# Designing a minibinder for an SbsA Ig-like domain-containing protein

The target is an SbsA Ig-like domain-containing protein from unclassified Candidatus Accumulibacter, possibly a single domain of it.

Target sequence: MRVDALHPAEQRVITFDFSDDLDASETLTGSISTDFATVMGVDPSPYISLNNGVATFGPGNKTVLLPIKSGLADRDYAITVACATTNPAKKLALVAHLPIREDS

Starting binder: SSSSRTGSPGFSREQRAAALRLVRAARASGRYRHIIIAPDDDSEASRPVRVRSLAEAELALRNLKADRFWVILQRKRN

In silico complex, binder last:
């Protein structure tokens, strides 16, 4: 998943949409796992840079809403969200690629 | 079944069958970059295993040393 570039002064809520990965009767459930990684440039602490609050389920429990603050300029981050579903063996994961740029 | 979560007999057979059905459907969809079989608990000795076929999934499930597992479906980037 590619996310539009974020300016270093911005904050955003990123929607991780799993609707197409869930049957009509299935929803996301349980704890939401989040992981932050620097994939271009140097930032040894991407969690500290990007984390801006607790991930929550969006309406209908088929999306995850993740509050993000801006990381360091000219870095790219990968944000991985994973969550169990009401299908007992099924867990879903989605990676967002987030570039931080001062001009878009 | 007489076993609990720590030894449920329906868990081992029926959950394996359900997991293989998920892997088959996930592969047919073409939506997923990775299909991973992983233990539920970080304290387990088993590591997550990326699987690229039903045969690899079956082997991963047979070798998994855990009470609970997940089929993790990681979507392709777009």
């Amino acid at each position: 998943m590619r996310v539009d570039a974020l300016h270093p002064a911005e904050q955003r809520v990123i929607t991780f949409d799993f609707s197409d990965d869930l049957d009509a009767s299935e929803t996301l459930t349980g704890s939401i796992s989040t992981d932050f990684a620097t994939v271009m440039g140097v930032d040894p602490s991407p969690y500290i840079s990007l984390n801006n609050g607790v991930a929550t389920f969006g309406p209908g429990n088929k999306t995850v809403l993740l509050p993000i603050k801006s990381g360091l300029a000219d870095r790219d981050y990968a944000i991985t969200v994973a969550c169990a579903t009401t299908n007992p063996a099924k867990k879903l994961a989605l990676v967002a690629h987030l570039p931080i740029r001062e001009d878009s | 079944s007489s076993s609990s979560r720590t030894g449920s007999p329906g868990f081992s057979r029926e959950q394996r069958a359900a997991a293989l059905r998920l892997v088959r459907a996930a592969r047919a969809s073409g939506r997923y970059r990775h299909i991973i079989i992983a233990p539920d608990d970080d304290s387990e000795a088993s590591r997550p295993v990326r699987v690229r076929s039903l045969a690899e999934a079956e082997l991963a499930l047979r070798n998994l040393k855990a009470d609970r597992f997940w089929v993790i479906l990681q979507r392709k980037r777009n």

Every structure here is predicted, and every verdict on binding is computed from those structures rather than measured.

## The first helix

What happens if we swap the binder's glutamine 15 to arginine, in its first helix?

Result: The swap is predicted to be harmless, with no real gain. Gln15 has no steady partner, whereas Arg15 rests against target Ala89, a contact that apparently adds little. The starting design remains the incumbent, the best so far and the basis for the next variant.

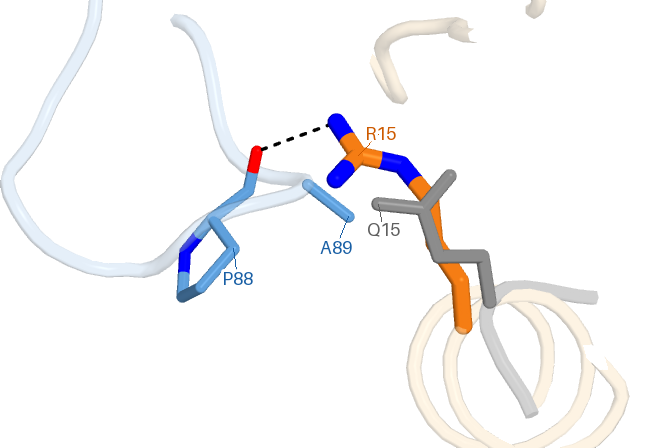
Glutamine 15 to arginine near target Pro88 and Ala89, with the old side chain gray, the new one orange and target residues blue. In every panel, a dashed line is a polar contact in that particular model; the discussion ignores those that don't recur across predictions.

What about valine 23 to isoleucine, farther along that helix?

Result: This is predicted to be very harmful. Val23 makes no lasting contact with the target, yet the variant cannot be placed with confidence. The contacts do not explain this, though the extra carbon might disturb the binder's own packing.

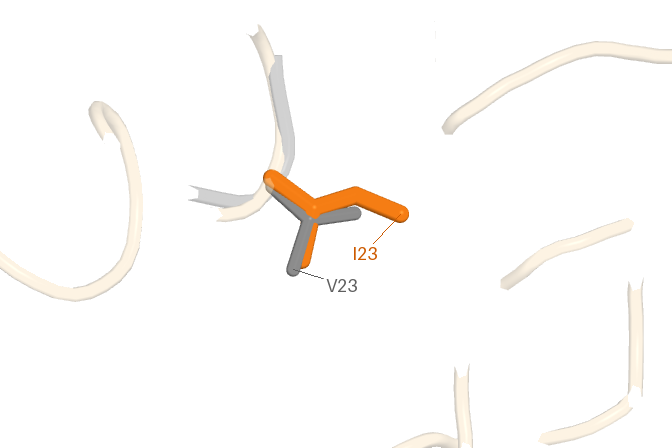
Valine 23 to isoleucine, with no target residue near enough to draw.

Next door, how does leucine 22 to glutamine fare?

Result: The prediction is of severe harm. Leu22 lies against target Ala89 and Lys90, and with glutamine no reliable binding arrangement emerges. A polar amide probably suits alanine's methyl group and lysine's hydrocarbon stem less well than leucine does.

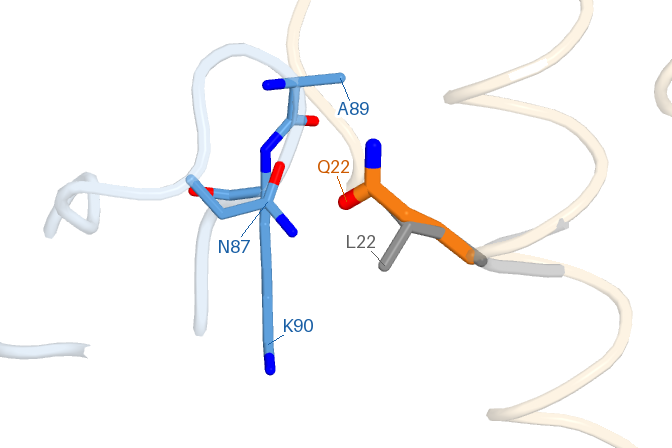
Leucine 22 to glutamine, overlaid on the earlier design's pose, with target Asn87, Ala89 and Lys90.

## The pairing strand and the acidic patch

In the binder's second strand, what comes of changing arginine 75 to phenylalanine?

Result: The swap is expected to be very harmful. Arg75 forms a salt bridge with target Asp21, hydrogen-bonds to the backbone of target Asp17, leans on target Leu94 and pairs its backbone with target Ala93. Phenylalanine's side chain offers neither charge nor hydrogen bonds, which may be why the variant's placement becomes uncertain.

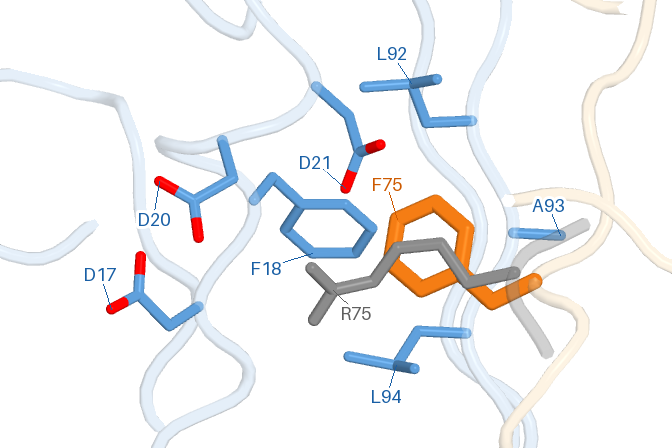
Arginine 75 to phenylalanine among target residues including Asp17, Asp21, Ala93 and Leu94.

Does it matter if leucine 73, on the same strand, goes to isoleucine?

Result: It does, and the predicted effect is very harmful. Leu73 makes backbone hydrogen bonds with target Lys91 and Ala93, as neighbors in a sheet do, and nestles against target Lys90 and Leu92. The variant has no dependable docked position. Isoleucine is similarly greasy but branches closer to the backbone, so shape seems to matter.

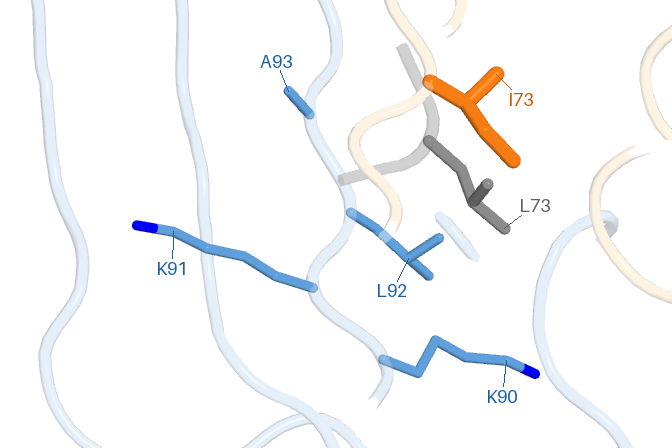
Leucine 73 to isoleucine beside target Lys90, Lys91, Leu92 and Ala93.

Suppose we change arginine 31 to tyrosine, in a binder loop?

Result: This variant is predicted to be harmful. Arg31 touches target Asp20 and forms a salt bridge with target Asp21, while with tyrosine the binder's position is in doubt. These neighboring acids plausibly prefer a positive partner to a neutral ring.

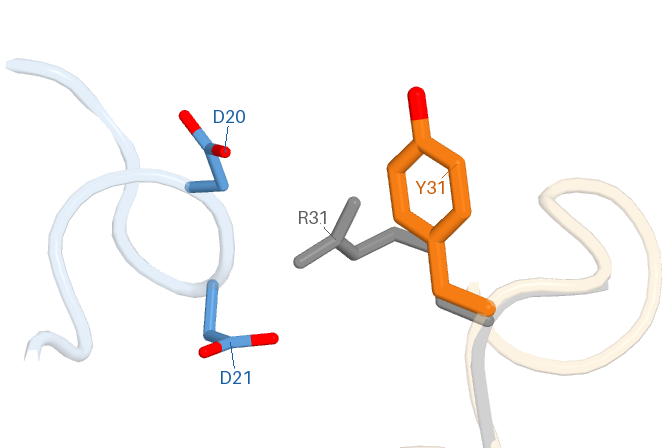
Arginine 31 to tyrosine beside target Asp20 and Asp21.

Back on the strand, what would you expect from leucine 73 to phenylalanine?

Result: It is modelled as very harmful. Leucine's fit against target Lys90 and Leu92 gives way to a complex too uncertain to interpret. Taken with isoleucine, the larger ring suggests that being hydrophobic is not enough here.

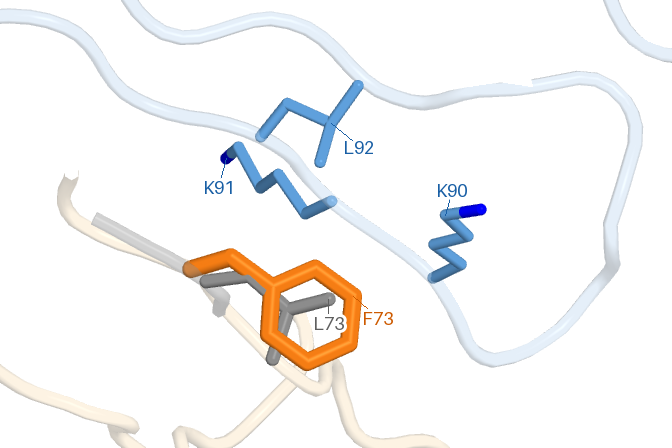
Leucine 73 to phenylalanine, superimposed on the earlier design's pose, with target Lys90, Lys91 and Leu92.

And arginine 75 to lysine, two places along?

Result: The swap is predicted to be helpful, and this variant becomes the incumbent. Lys75 keeps arginine's contacts, including the salt bridge to target Asp21, and also reaches target Phe18. Elsewhere, binder Leu22 loses touch with target Ala89. Unlike phenylalanine, lysine preserves the charge, and its smaller tip may fit the site better than arginine's.

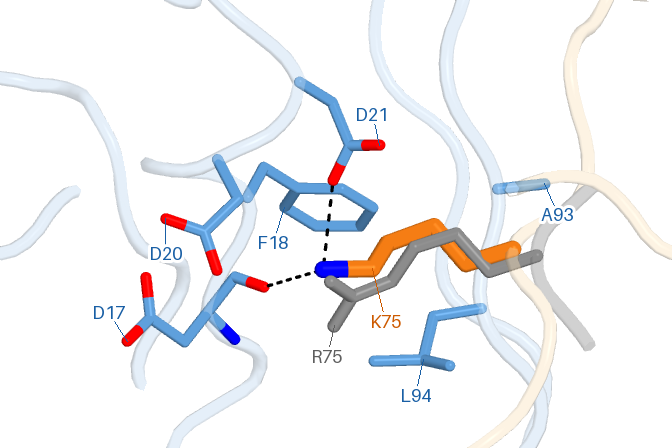
Arginine 75 to lysine among target residues including Asp17, Phe18, Asp21 and Leu94.

## Around the target's Asn87 to Ala89 loop

What does a charge reversal do, arginine 68 to glutamate, in the loop before the binder's second strand?

Result: The computed effect is harmful. Arg68 only grazes target Pro88, and Glu68 holds no steady contact. So small a loss hardly explains the outcome, and the altered charge may matter within the binder itself.

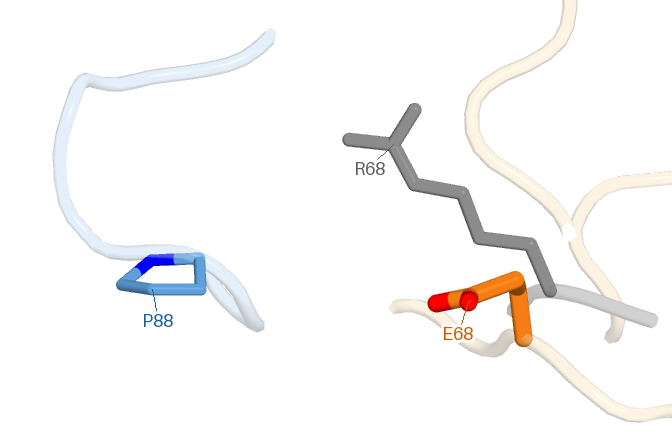
Arginine 68 to glutamate near target Pro88.

How does that strand take valine 71 to methionine?

Result: The change is predicted to be highly harmful. Val71 hydrogen-bonds through its backbone to target Ala89 and Lys91, and the variant cannot be docked reliably. Methionine has the same backbone groups, but valine's branched side chain favors strand geometry and may hold them in line.

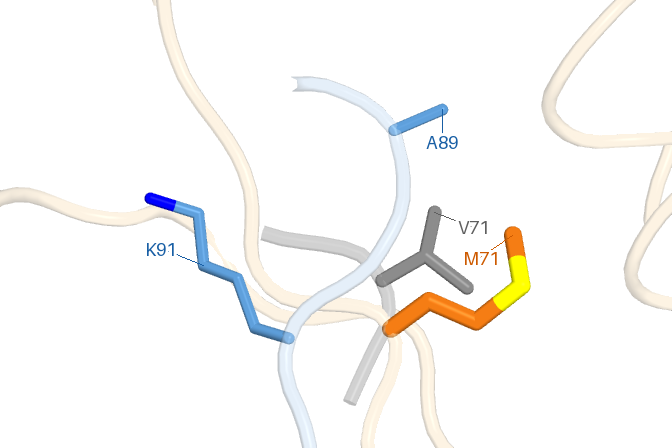
Valine 71 to methionine beside target Ala89 and Lys91.

In the first helix, what follows from alanine 18 to glutamate?

Result: A helpful effect is predicted, so the incumbent now carries Glu18 with Lys75. Ala18 has no regular partner, but the longer, polar glutamate hydrogen-bonds to target Asn87. Binder Leu22 also regains target Ala89, and binder Trp70 picks up target Pro88, suggesting that the binder settles more closely around this loop.

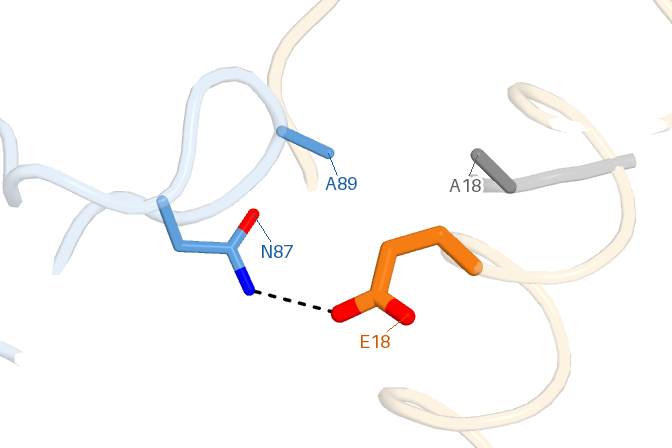
Alanine 18 to glutamate with target Asn87 and Ala89.

## Along the strand and its neighboring helix

What if we take glutamine 74 to arginine, in the second strand?

Result: This is expected to be very harmful. Both residues sit against target Ala93, so the contacts leave the difference unexplained. Added positive charge beside binder Lys75, Lys76 and Arg77 is one possible cause.

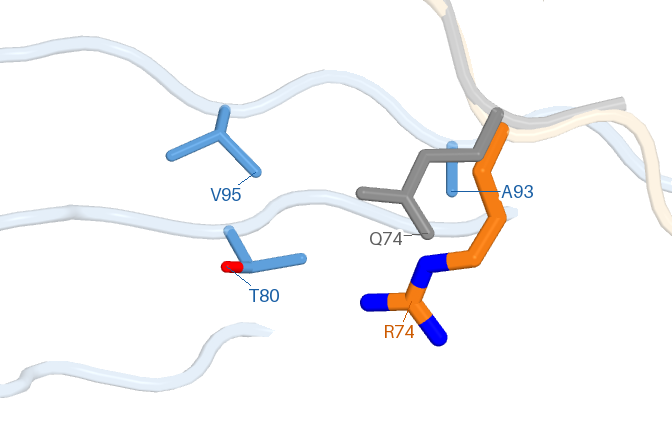
Glutamine 74 to arginine with target Thr80, Ala93 and Val95.

How does the helix swap of glutamine 15 to arginine play out on the present incumbent?

Result: This time it is predicted to be harmful. Gln15 still has no stable partner, while Arg15 meets target Ala89 and hydrogen-bonds to the backbone of target Pro88. Those gains do not account for a loss. The binder now has Glu18 and Lys75, and perhaps arginine interferes with nearby Glu18. A swap's effect can depend on its background.

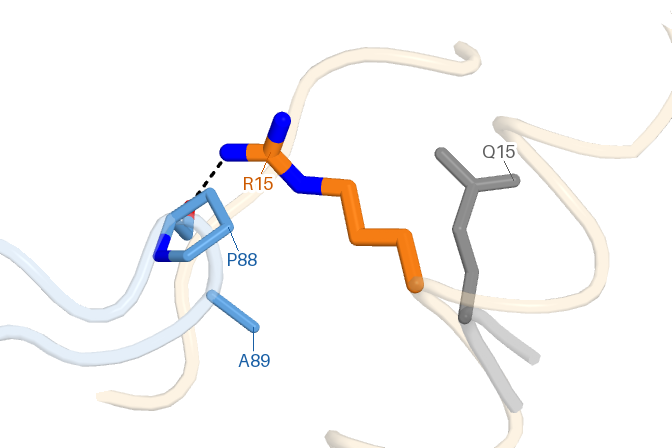
Glutamine 15 to arginine beside target Pro88 and Ala89.

What is the effect of tryptophan 70 to threonine, early in the second strand?

Result: The prediction is that it is harmful. Trp70 spreads across target Ala84, Pro88, Ala89, Lys90 and Lys91, of which Thr70 keeps only Ala89. Threonine suits strands, but it probably cannot replace the surface that the broad ring covers.

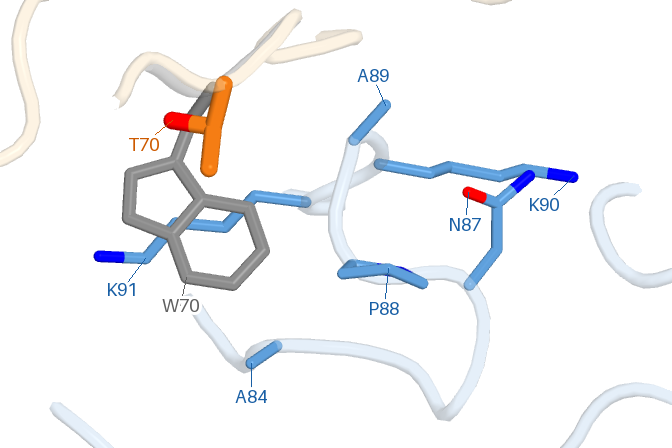
Tryptophan 70 to threonine with target Ala84 and Asn87 through Lys91.

Where does leucine 73 to glutamate, in mid-strand, leave us?

Result: With a swap predicted to be very harmful. In the incumbent, Leu73 lies against target Leu92 between its backbone bonds to target Lys91 and Ala93. Glutamate yields no trustworthy placement, perhaps because burying a charge there is costly. All three replacements point to a need for both leucine's shape and its hydrophobicity.

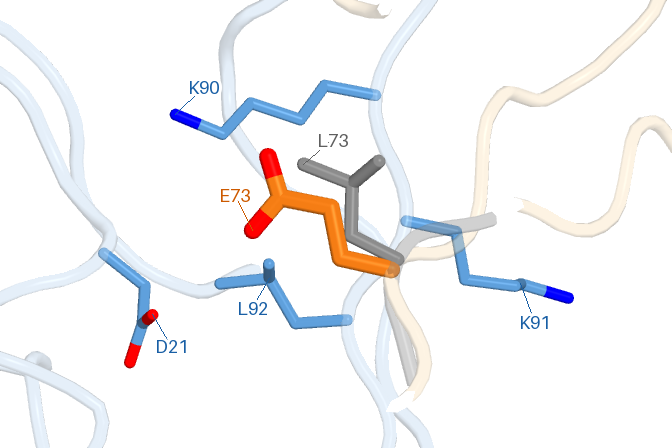
Leucine 73 to glutamate, laid over the earlier design's pose, with target Asp21, Lys90, Lys91 and Leu92.

What do you make of lysine 76 to valine, at the strand's far end?

Result: It is predicted to be helpful, and Val76 joins the incumbent. Lys76 merely brushes target Met1 and Leu94, and valine's contact with target Leu94, Val95 and His97 is also faint. The gains lie with its neighbors: binder Lys75 and Arg77 form backbone hydrogen bonds with target Val95, and binder Gln74 now rests against it, although Lys75 loses target Phe18. Valine's preference for strands may steady this end and so extend the pairing.

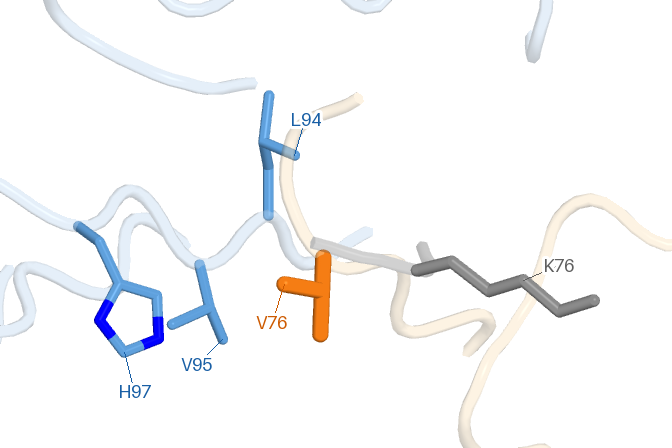
Lysine 76 to valine with target Leu94, Val95 and His97.

## The whole interface

The best design overall combines alanine 18 to glutamate, arginine 75 to lysine and lysine 76 to valine. It is predicted to bind far better than the start, and its interface is modelled with confidence.

Final binder: SSSSRTGSPGFSREQRAEALRLVRAARASGRYRHIIIAPDDDSEASRPVRVRSLAEAELALRNLKADRFWVILQKVRN

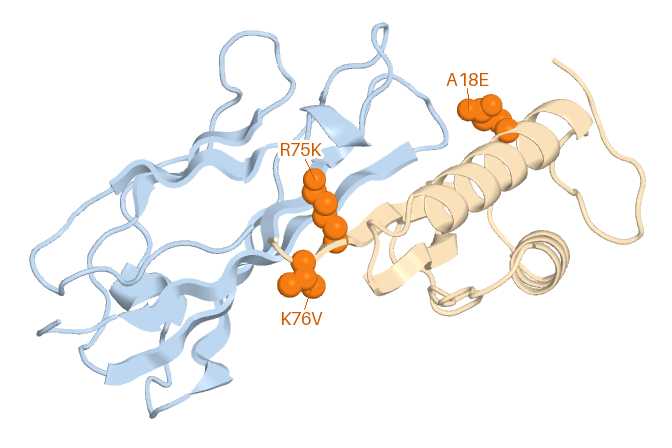
The final complex, with the target pale blue, the binder pale orange and the side chains that differ from the start as orange spheres.

So what does this target want? The predictions favor a binder strand whose backbone pairs with target Ala89, Lys91, Ala93 and Val95. On that strand they favor broad Trp70, snug Leu73, neutral Gln74 and strand-forming valines at 71 and 76. Facing target Asp21, they prefer positive side chains, Arg31 and Lys75. From the helix, they favor hydrophobic Leu22 against target Ala89 and Lys90, and Glu18 as a hydrogen-bond partner for target Asn87.

They argue against aromatic rings in place of the binder's charges at 31 and 75, a polar residue at 22, a small one at 70, methionine at 71, and a change of shape or charge at 73. They also disfavor arginine at 74, arginine at 15 in the later background, isoleucine at 23 and glutamate at 68, so even positions with little target contact deserve care.